Nanobody designs against a gamma-butyrobetaine hydroxylase-like domain

A lysine at the beginning of an N-terminal strand was the most distinctive residue of this site, contacted through both its backbone and its side chain. The target was a gamma-butyrobetaine hydroxylase-like N-terminal domain-containing protein from Chloroflexota, and the binder was a nanobody. All complexes were computer models, so the contacts and binding outcomes are predictions, not measurements.

Target sequence: MTAPRPKEITLDRTRRMLVVGWQDGHLSEYGWRGLRASCPCAECAGGDENMGRPPDPREFFKTDSPGPRNTLNEVGLVGNYALTLTWGDGHHAGIFNWAFLRGLCPCPQCFPSQSSV

Starting nanobody: EVQLVESGGGLVQPGGSLRLSCAASGRTISNYTMAWFRQAPGQEREFVAGISPSGILILYADSVRGRFTNSRDNSKNTLYLQMNSLRAEDTAVYYCAAGRGGANSIAITEDSYNYWGQGTLVTVSS

This is the structural model for those sequences.
């Protein structure tokens, strides 16, 4: 099963969310704190050996912590393969490929319940 | 109906700069997502930069981020692309596009854009 590709990117500064409209019609809403906590770069993963760990939507159910670290300033496209995110503290090393980003989706369809963990 | 006309293309040496303009008429662009796409010979048209109606979201292809600046001047009904540190790989016909969407949204696929200019050629060669 190939990862779906995005069609539209929305930045919702009022709700502090990144919203991805996928080509398959699905809509994913990602809180900024949860995205930053899920950053897949080597530094955020705790070393090169921890890169490639599966996405964990549970980060999106934790309490928001506004501040420069969790403020999403820029979104960039990496080829046709991924997004890169630039944060208010200058961090920009994470590459969120489509499969990883879709696996992070915290909606009830993609992630039915925290309690089911 | 929105009509878009690009200008500012030309021949430039590597490392040089150009500023593209996209003048809109027919309707104000203030409620439209605006984007630049480019097409090199023999290649598919690719997304370069987009700016949401509000101007708050600006999205760049990674290949141009840090070198290109997308902006809009709603008082002149015009979209701009400032291109610095140009490289041979930036050689292409650059197209301005407009589409409907939410105030803070940018579509990245061509079929999401309803109005297109005829393009302006940028050639980067020594």
């Amino acid at each position: 099963m190939t990862a779906p590709r995005p069609k539209e990117i929305t930045l919702d500064r009022t709700r502090r969310m990144l919203v991805v409209g996928w080509q398959d019609g699905h809509l994913s809403e990602y809180g900024w704190r949860g995205l930053r906590a899920s950053c897949p770069c080597a530094e955020c993963a705790g070393g090169d050996e921890n890169m490639g760990r599966p996405p964990d939507p549970r980060e999106f159910f934790k309490t928001d912590s506004p501040g420069p670290r969790n403020t999403l300033n820029e979104v960039g496209l990496v080829g046709n393969y991924a997004l890169t995110l630039t944060w208010g503290d200058g961090h920009h090393a994470g590459i969120f490929n489509w499969a990883f980003l879709r696996g992070l989706c915290p909606c009830p369809q993609c992630f039915p319940s925290q309690s089911s963990v | 109906e929105v009509q878009l006309v690009e200008s500012g293309g030309g021949l430039v040496q590597p490392g040089g700069s150009l500023r593209l303009s996209c003048a809109a008429s027919g309707r104000t662009i203030s409620n439209y997502t605006m984007a630049w796409f480019r097409q090199a010979p023999g290649q598919e048209r690719e997304f370069v930069a987009g700016i949401s109606p509000s101007g708050i979201l600006i999205l760049y292809a990674d290949s141009v981020r840090g070198r290109f600046t997308n902006s809009r001047d709603n008082s002149k009904n015009t979209l701009y692309l400032q291109m610095n540190s140009l490289r041979a790989e930036d050689t292409a016909v650059y197209y301005c596009a407009a589409g409907r969407g939410g105030a803070n949204s940018i579509a990245i696929t061509e079929d999401s854009y309803n109005y297109w200019g005829q393009g302006t050629l940028v050639t980067v060669s020594s």

Residues are numbered sequentially along each chain, not by an antibody scheme. In the starting model, the binder's CDR3 loop ran along the target strand from Lys7 to Leu11. CDR2 and nearby framework residues reached Ile9, Leu11, Arg13 and another strand, from Val75 to Val78. Each design made one swap in the reference, meaning the best binder up to that point.

Design 1. With glutamate in place of Asp111 in CDR3, the binder was expected to bind about as tightly as the starting nanobody. Aspartate had formed a salt bridge with the target's Lys7, whereas the longer glutamate made no steady contact. That charge pair therefore seemed to contribute little. Asp111 stayed.

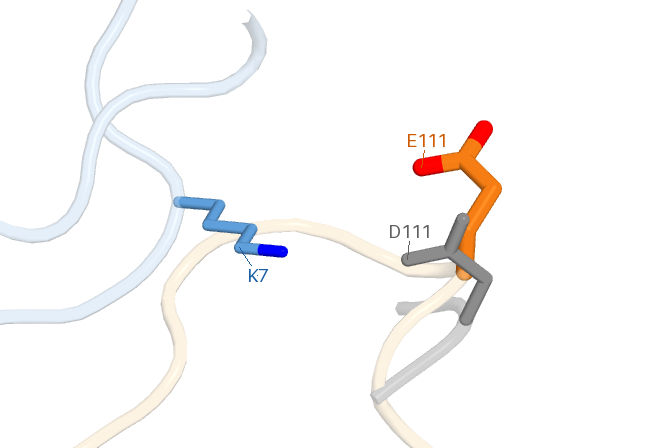
Glutamate in place of Asp111 near the target's Lys7, with the old side chain gray, the new one orange and target residues blue. Only one of the repeated predictions is pictured each time, with dashes for its possible hydrogen bonds; the description keeps to bonds found in a majority of the models.

Design 2. Aspartate in place of Ile108 in CDR3 gave weaker predicted binding than the reference. Isoleucine had rested against the target's Pro6, Lys7 and Leu77, with a backbone hydrogen bond to Lys7. The variant could not be placed confidently on the target, perhaps because a charged group is costly to bury in a largely nonpolar spot. Ile108 was kept.

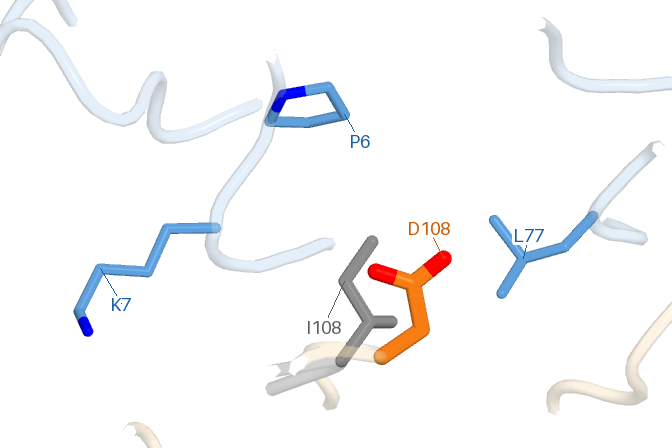
Aspartate in place of Ile108, laid onto the earlier pose beside the target's Pro6, Lys7 and Leu77.

Design 3. Benchmarked against the reference, the variant with valine in place of Gly99 ranked higher for predicted binding. Neither residue at this CDR3 position touched the target steadily, and the backbone hydrogen bonds from the binder's Tyr60 and Asp62 to the target's Leu77 were lost. The contacts did not explain the gain, though replacing a flexible glycine may have steadied the loop. This became the reference.

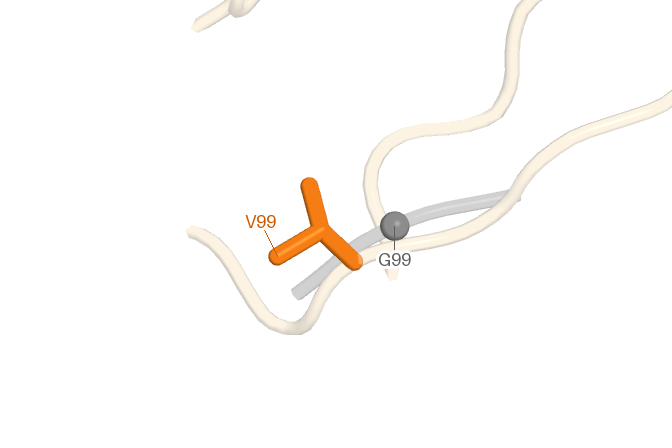
Valine in place of Gly99, with no target residue close enough to be drawn.

Design 4. The effect of leucine in place of Thr109 on predicted binding was roughly neutral. Both CDR3 side chains lay against the target's Lys7 and Gln23, suggesting that threonine's hydroxyl was not needed. The backbone bonds from the binder's Tyr60 and Asp62 to the target's Leu77 returned without evident benefit. Thr109 stayed.

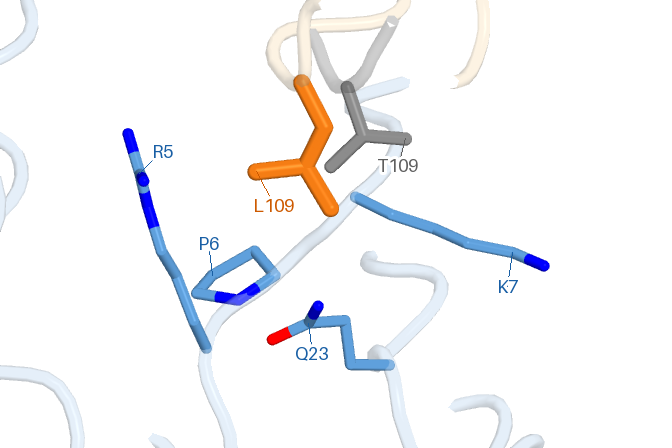
Leucine in place of Thr109, with the target's Arg5, Pro6, Lys7 and Gln23.

Design 5. With valine in place of Ile106 in CDR3, the binder was expected to bind more tightly. Both residues made the same backbone hydrogen bond to the target's Ile9, so the contacts offered no explanation. Valine keeps the beta branching that suits an extended backbone, and its smaller size may have fitted more easily. Val106 joined Val99 in the reference.

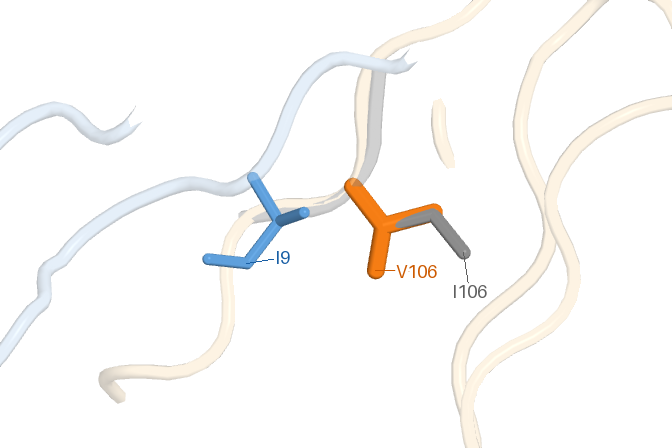
Valine in place of Ile106, beside the target's Ile9.

Design 6. Phenylalanine in place of Leu57 in CDR2 improved predicted binding over the reference. Leucine had touched only the target's Ile9 in the reference, while the ring also reached Thr10, Leu11 and Val75. Fuller coverage of this mostly hydrophobic patch probably accounted for the gain.

Other contacts shifted too. The binder's Leu59 met the target's Gly76, and Tyr60 regained its backbone bond to Leu77. The binder's Arg65 lost a hydrogen bond to the Leu77 backbone, Ser105 packed less against Thr10, and Thr109 left Gln23. Phe57 was carried forward.

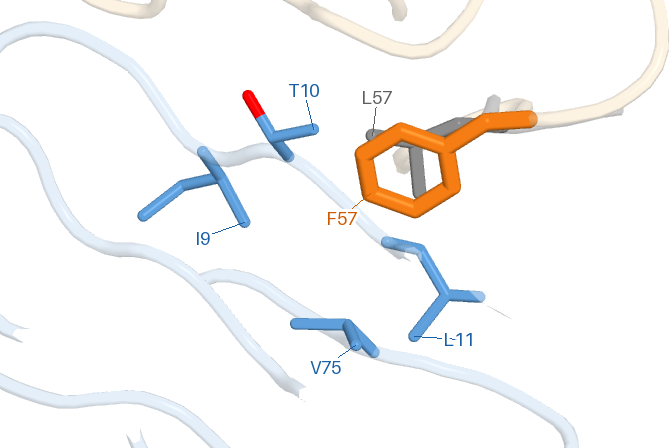
Phenylalanine in place of Leu57, with the target's Ile9, Thr10, Leu11 and Val75.

Design 7. Against this updated reference, the variant with leucine in place of Thr109 ranked about equally for predicted binding. Threonine now touched only the target's Lys7, and leucine added Gln23. The extra reach apparently counted for little, and Thr109 remained.

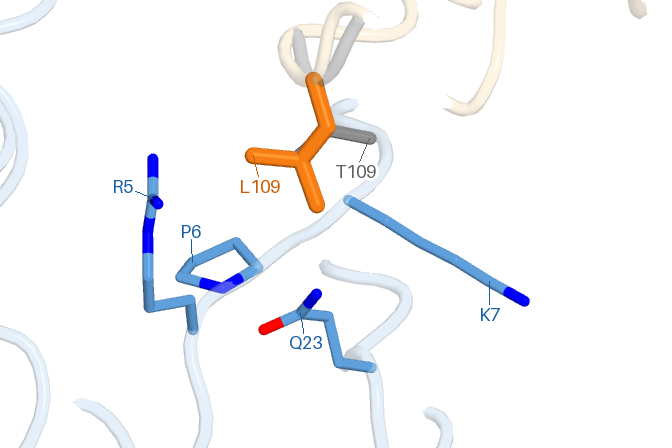
Leucine in place of Thr109 in the updated binder, near the target's Arg5, Pro6, Lys7 and Gln23.

Design 8. The modelled effect of threonine in place of Ser105 in CDR3 was about neutral. Both residues lay against the target's Glu8 and hydrogen-bonded to Thr10, so retaining a small hydroxyl side chain seemed sufficient. Nearby, the binder's Ser112 took over from Thr109 in packing against the target's Lys7. The reference kept serine.

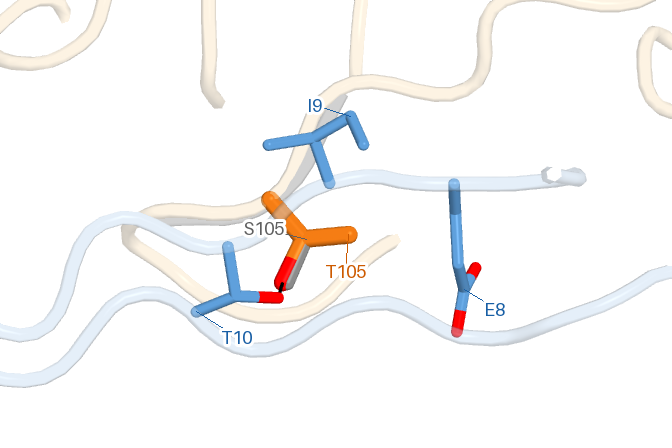
Threonine in place of Ser105, with the target's Glu8, Ile9 and Thr10.

Design 9. With aspartate in place of Ile108, now on a reference carrying Phe57, Val99 and Val106, the binder was expected to bind far less tightly. Isoleucine had still contacted the target's Pro6, Lys7 and Leu77, and again the variant's position was uncertain. The gains elsewhere apparently could not offset a charge in this nonpolar spot, even with a lysine nearby. The swap was dropped.

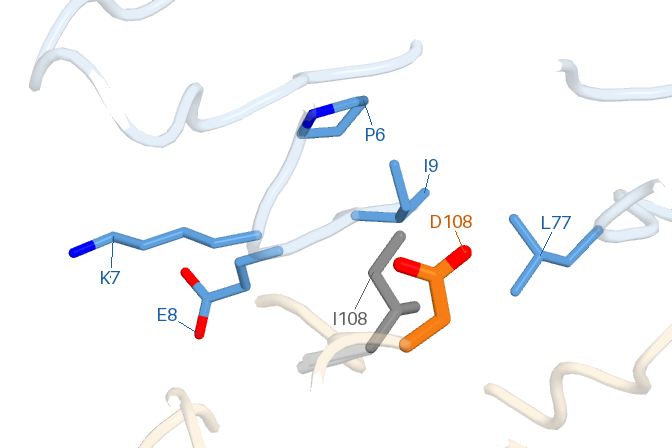
Aspartate in place of Ile108, laid onto the earlier pose among the target's Pro6, Lys7, Glu8, Ile9 and Leu77.

Design 10. Proline in place of Phe57 lowered predicted binding relative to the reference. Where phenylalanine had covered the target's Ile9, Thr10, Leu11 and Val75, proline reached only Leu11. The binder's Leu59 also lost Val75 and Gly76, although Thr109 gained Gln23. Proline was probably too short for the patch, and its constrained backbone may have disturbed CDR2. Phe57 stayed.

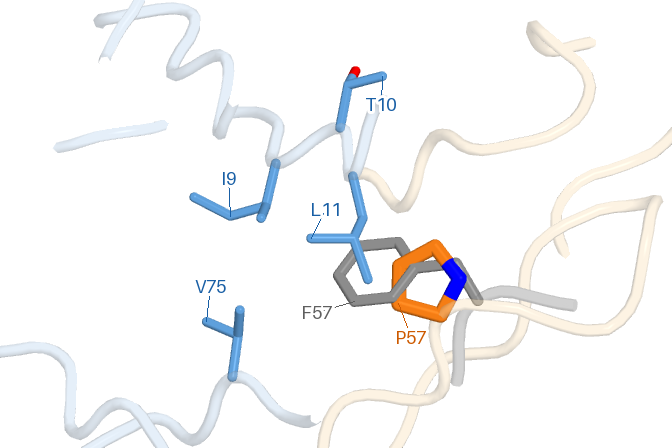
Proline in place of Phe57, with the target's Ile9, Thr10, Leu11 and Val75.

Design 11. Compared with the reference, the variant with methionine in place of Val106 ranked lower for predicted binding. The backbone bond to the target's Ile9 survived, and the binder's Ile108 gained contact with Ile9 as Leu59 lost it. Also gone were the hydrogen bond from the binder's Ser105 to the target's Thr10 and the salt bridge from the binder's Arg65 to the target's Glu74. Together with the isoleucine result, this suggested that position 106 preferred a compact side chain. Valine was retained.

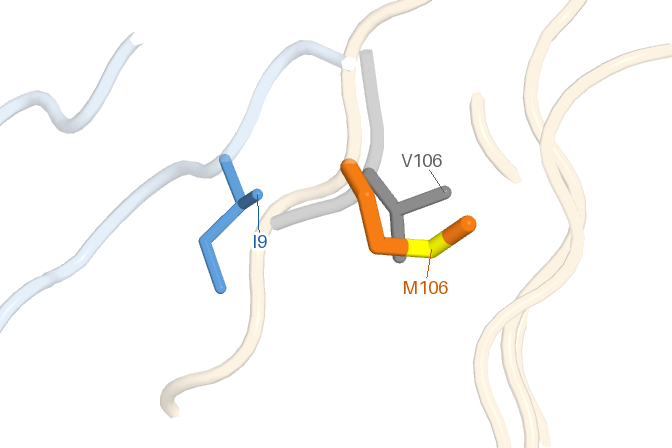
Methionine in place of Val106, beside the target's Ile9.

Design 12. The effect of arginine in place of Ser105 on predicted binding was detrimental. Arginine stayed against the target's Glu8 and formed a salt bridge with it, but gave up serine's hydrogen bond to Thr10. A charge pair made by a long, flexible side chain seemed a poor trade for that short-range bond. Ser105 stayed.

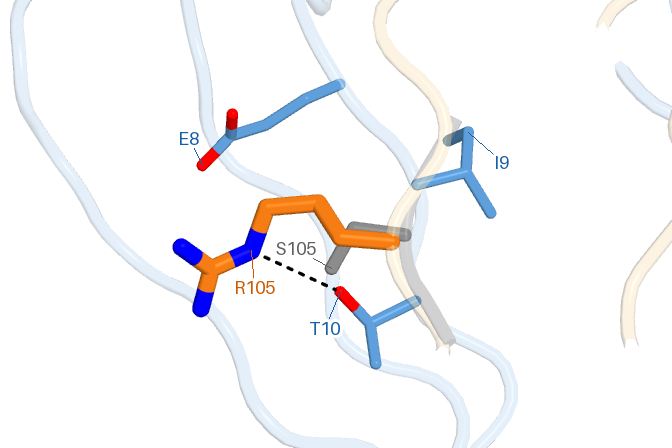
Arginine in place of Ser105, with the target's Glu8, Ile9 and Thr10.

Design 13. With valine in place of Thr109, the binder was expected to bind about as tightly as the reference. Valine has nearly the shape of threonine but no hydroxyl, and it touched the target's Lys7 just as threonine had. Like leucine, it pointed to a tolerant position. The reference was unchanged.

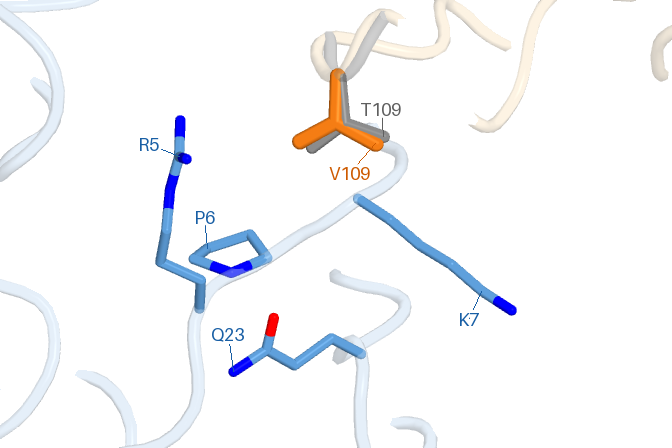
Valine in place of Thr109, with the target's Arg5, Pro6, Lys7 and Gln23.

Design 14. Tryptophan in place of Phe57 came out below the reference in predicted binding. It kept phenylalanine's contacts with the target's Ile9, Leu11 and Val75 but lost Thr10. Since leucine and proline had also fared worse, the patch appeared to suit the size and shape of a phenyl ring, with the bulkier indole fitting less well. Phe57 was kept.

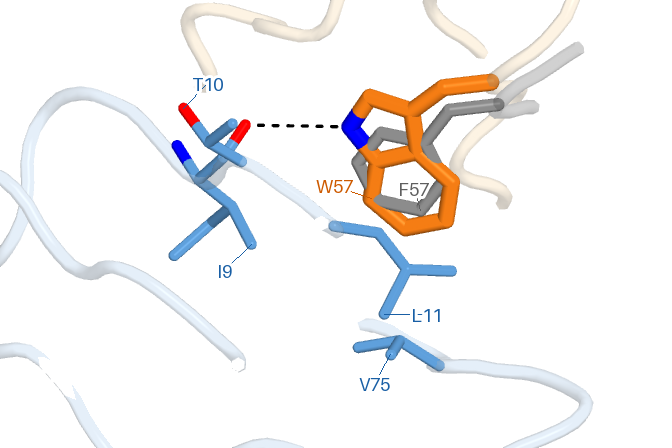
Tryptophan in place of Phe57, with the target's Ile9, Thr10, Leu11 and Val75.

Design 15. Benchmarked against the reference, the variant with tyrosine in place of Ser112 in CDR3 ranked lower for predicted binding. Serine had only grazed the target's Lys7, whereas tyrosine pressed against it. The binder's Thr109 lost its own contact with Lys7 and hydrogen-bonded to the backbone of the target's Pro6. The ring may have crowded this end of the loop, though the contacts left the cause unclear. Serine remained.

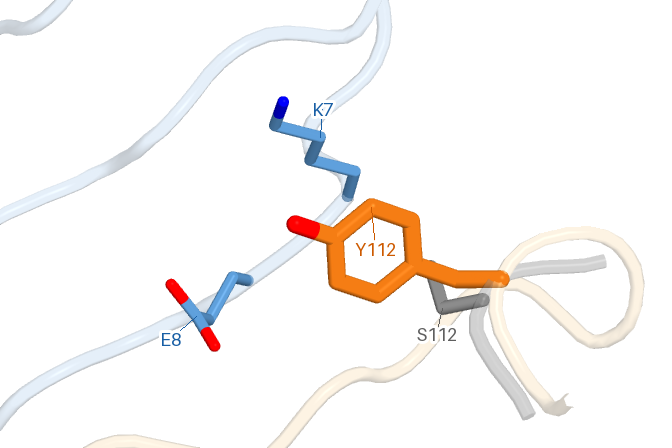
Tyrosine in place of Ser112, with the target's Lys7 and Glu8.

Design 16. The computed effect of lysine in place of Ser105 on binding was unfavorable. Like arginine, lysine kept contact with the target's Glu8 and made a salt bridge to it, while losing the hydrogen bond to Thr10. The shared pattern suggested that the hydroxyl was worth more here than a complementary charge. The swap was not kept.

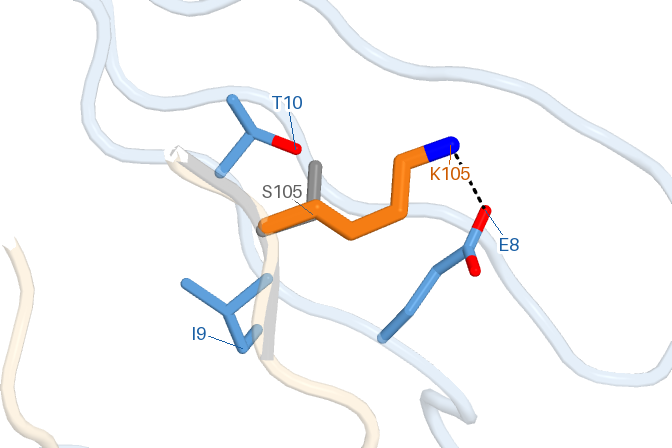
Lysine in place of Ser105, with the target's Glu8, Ile9 and Thr10.

The best binder overall was design 6, which combined phenylalanine in place of Leu57, valine in place of Gly99 and valine in place of Ile106. Its predicted binding was far better than that of the starting nanobody, and its interface was modelled with confidence.

Final nanobody: EVQLVESGGGLVQPGGSLRLSCAASGRTISNYTMAWFRQAPGQEREFVAGISPSGIFILYADSVRGRFTNSRDNSKNTLYLQMNSLRAEDTAVYYCAAVRGGANSVAITEDSYNYWGQGTLVTVSS

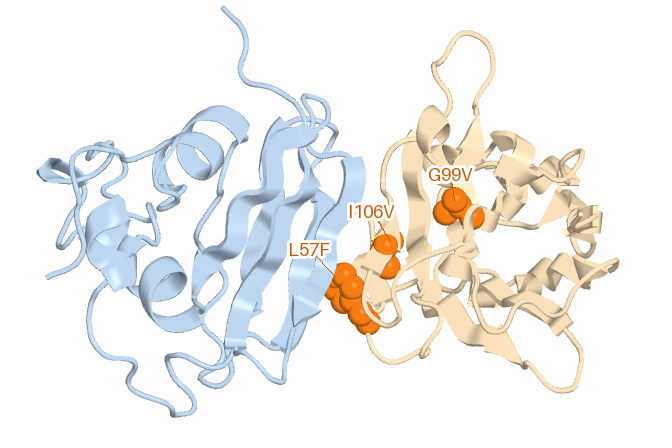
The whole final complex, with the target pale blue, the binder pale orange and the side chains that differ from the start as orange spheres.

Overall, the predictions favored a binder that paired its backbone with the target's strands and covered the nonpolar surface between them. Binder positions 104, 106 and 108 made backbone bonds to the target's Leu11, Ile9 and Lys7, while framework positions 60 and 62 bonded to Leu77. The preferred side chains were phenylalanine at 57 over the target's Ile9, Thr10, Leu11 and Val75, and hydrophobic isoleucine at 108 against Pro6, Lys7 and Leu77. Position 106 favored compact valine, and 105 favored serine or threonine bonded to the target's Thr10. Valine at 99 helped without steady contact with the target.

Position 109 accepted threonine, leucine or valine, and 111 accepted either acidic residue. The predictions argued against aspartate at 108, proline or tryptophan at 57, methionine at 106, tyrosine at 112, and long basic side chains at 105, even though those formed a salt bridge with the target's Glu8.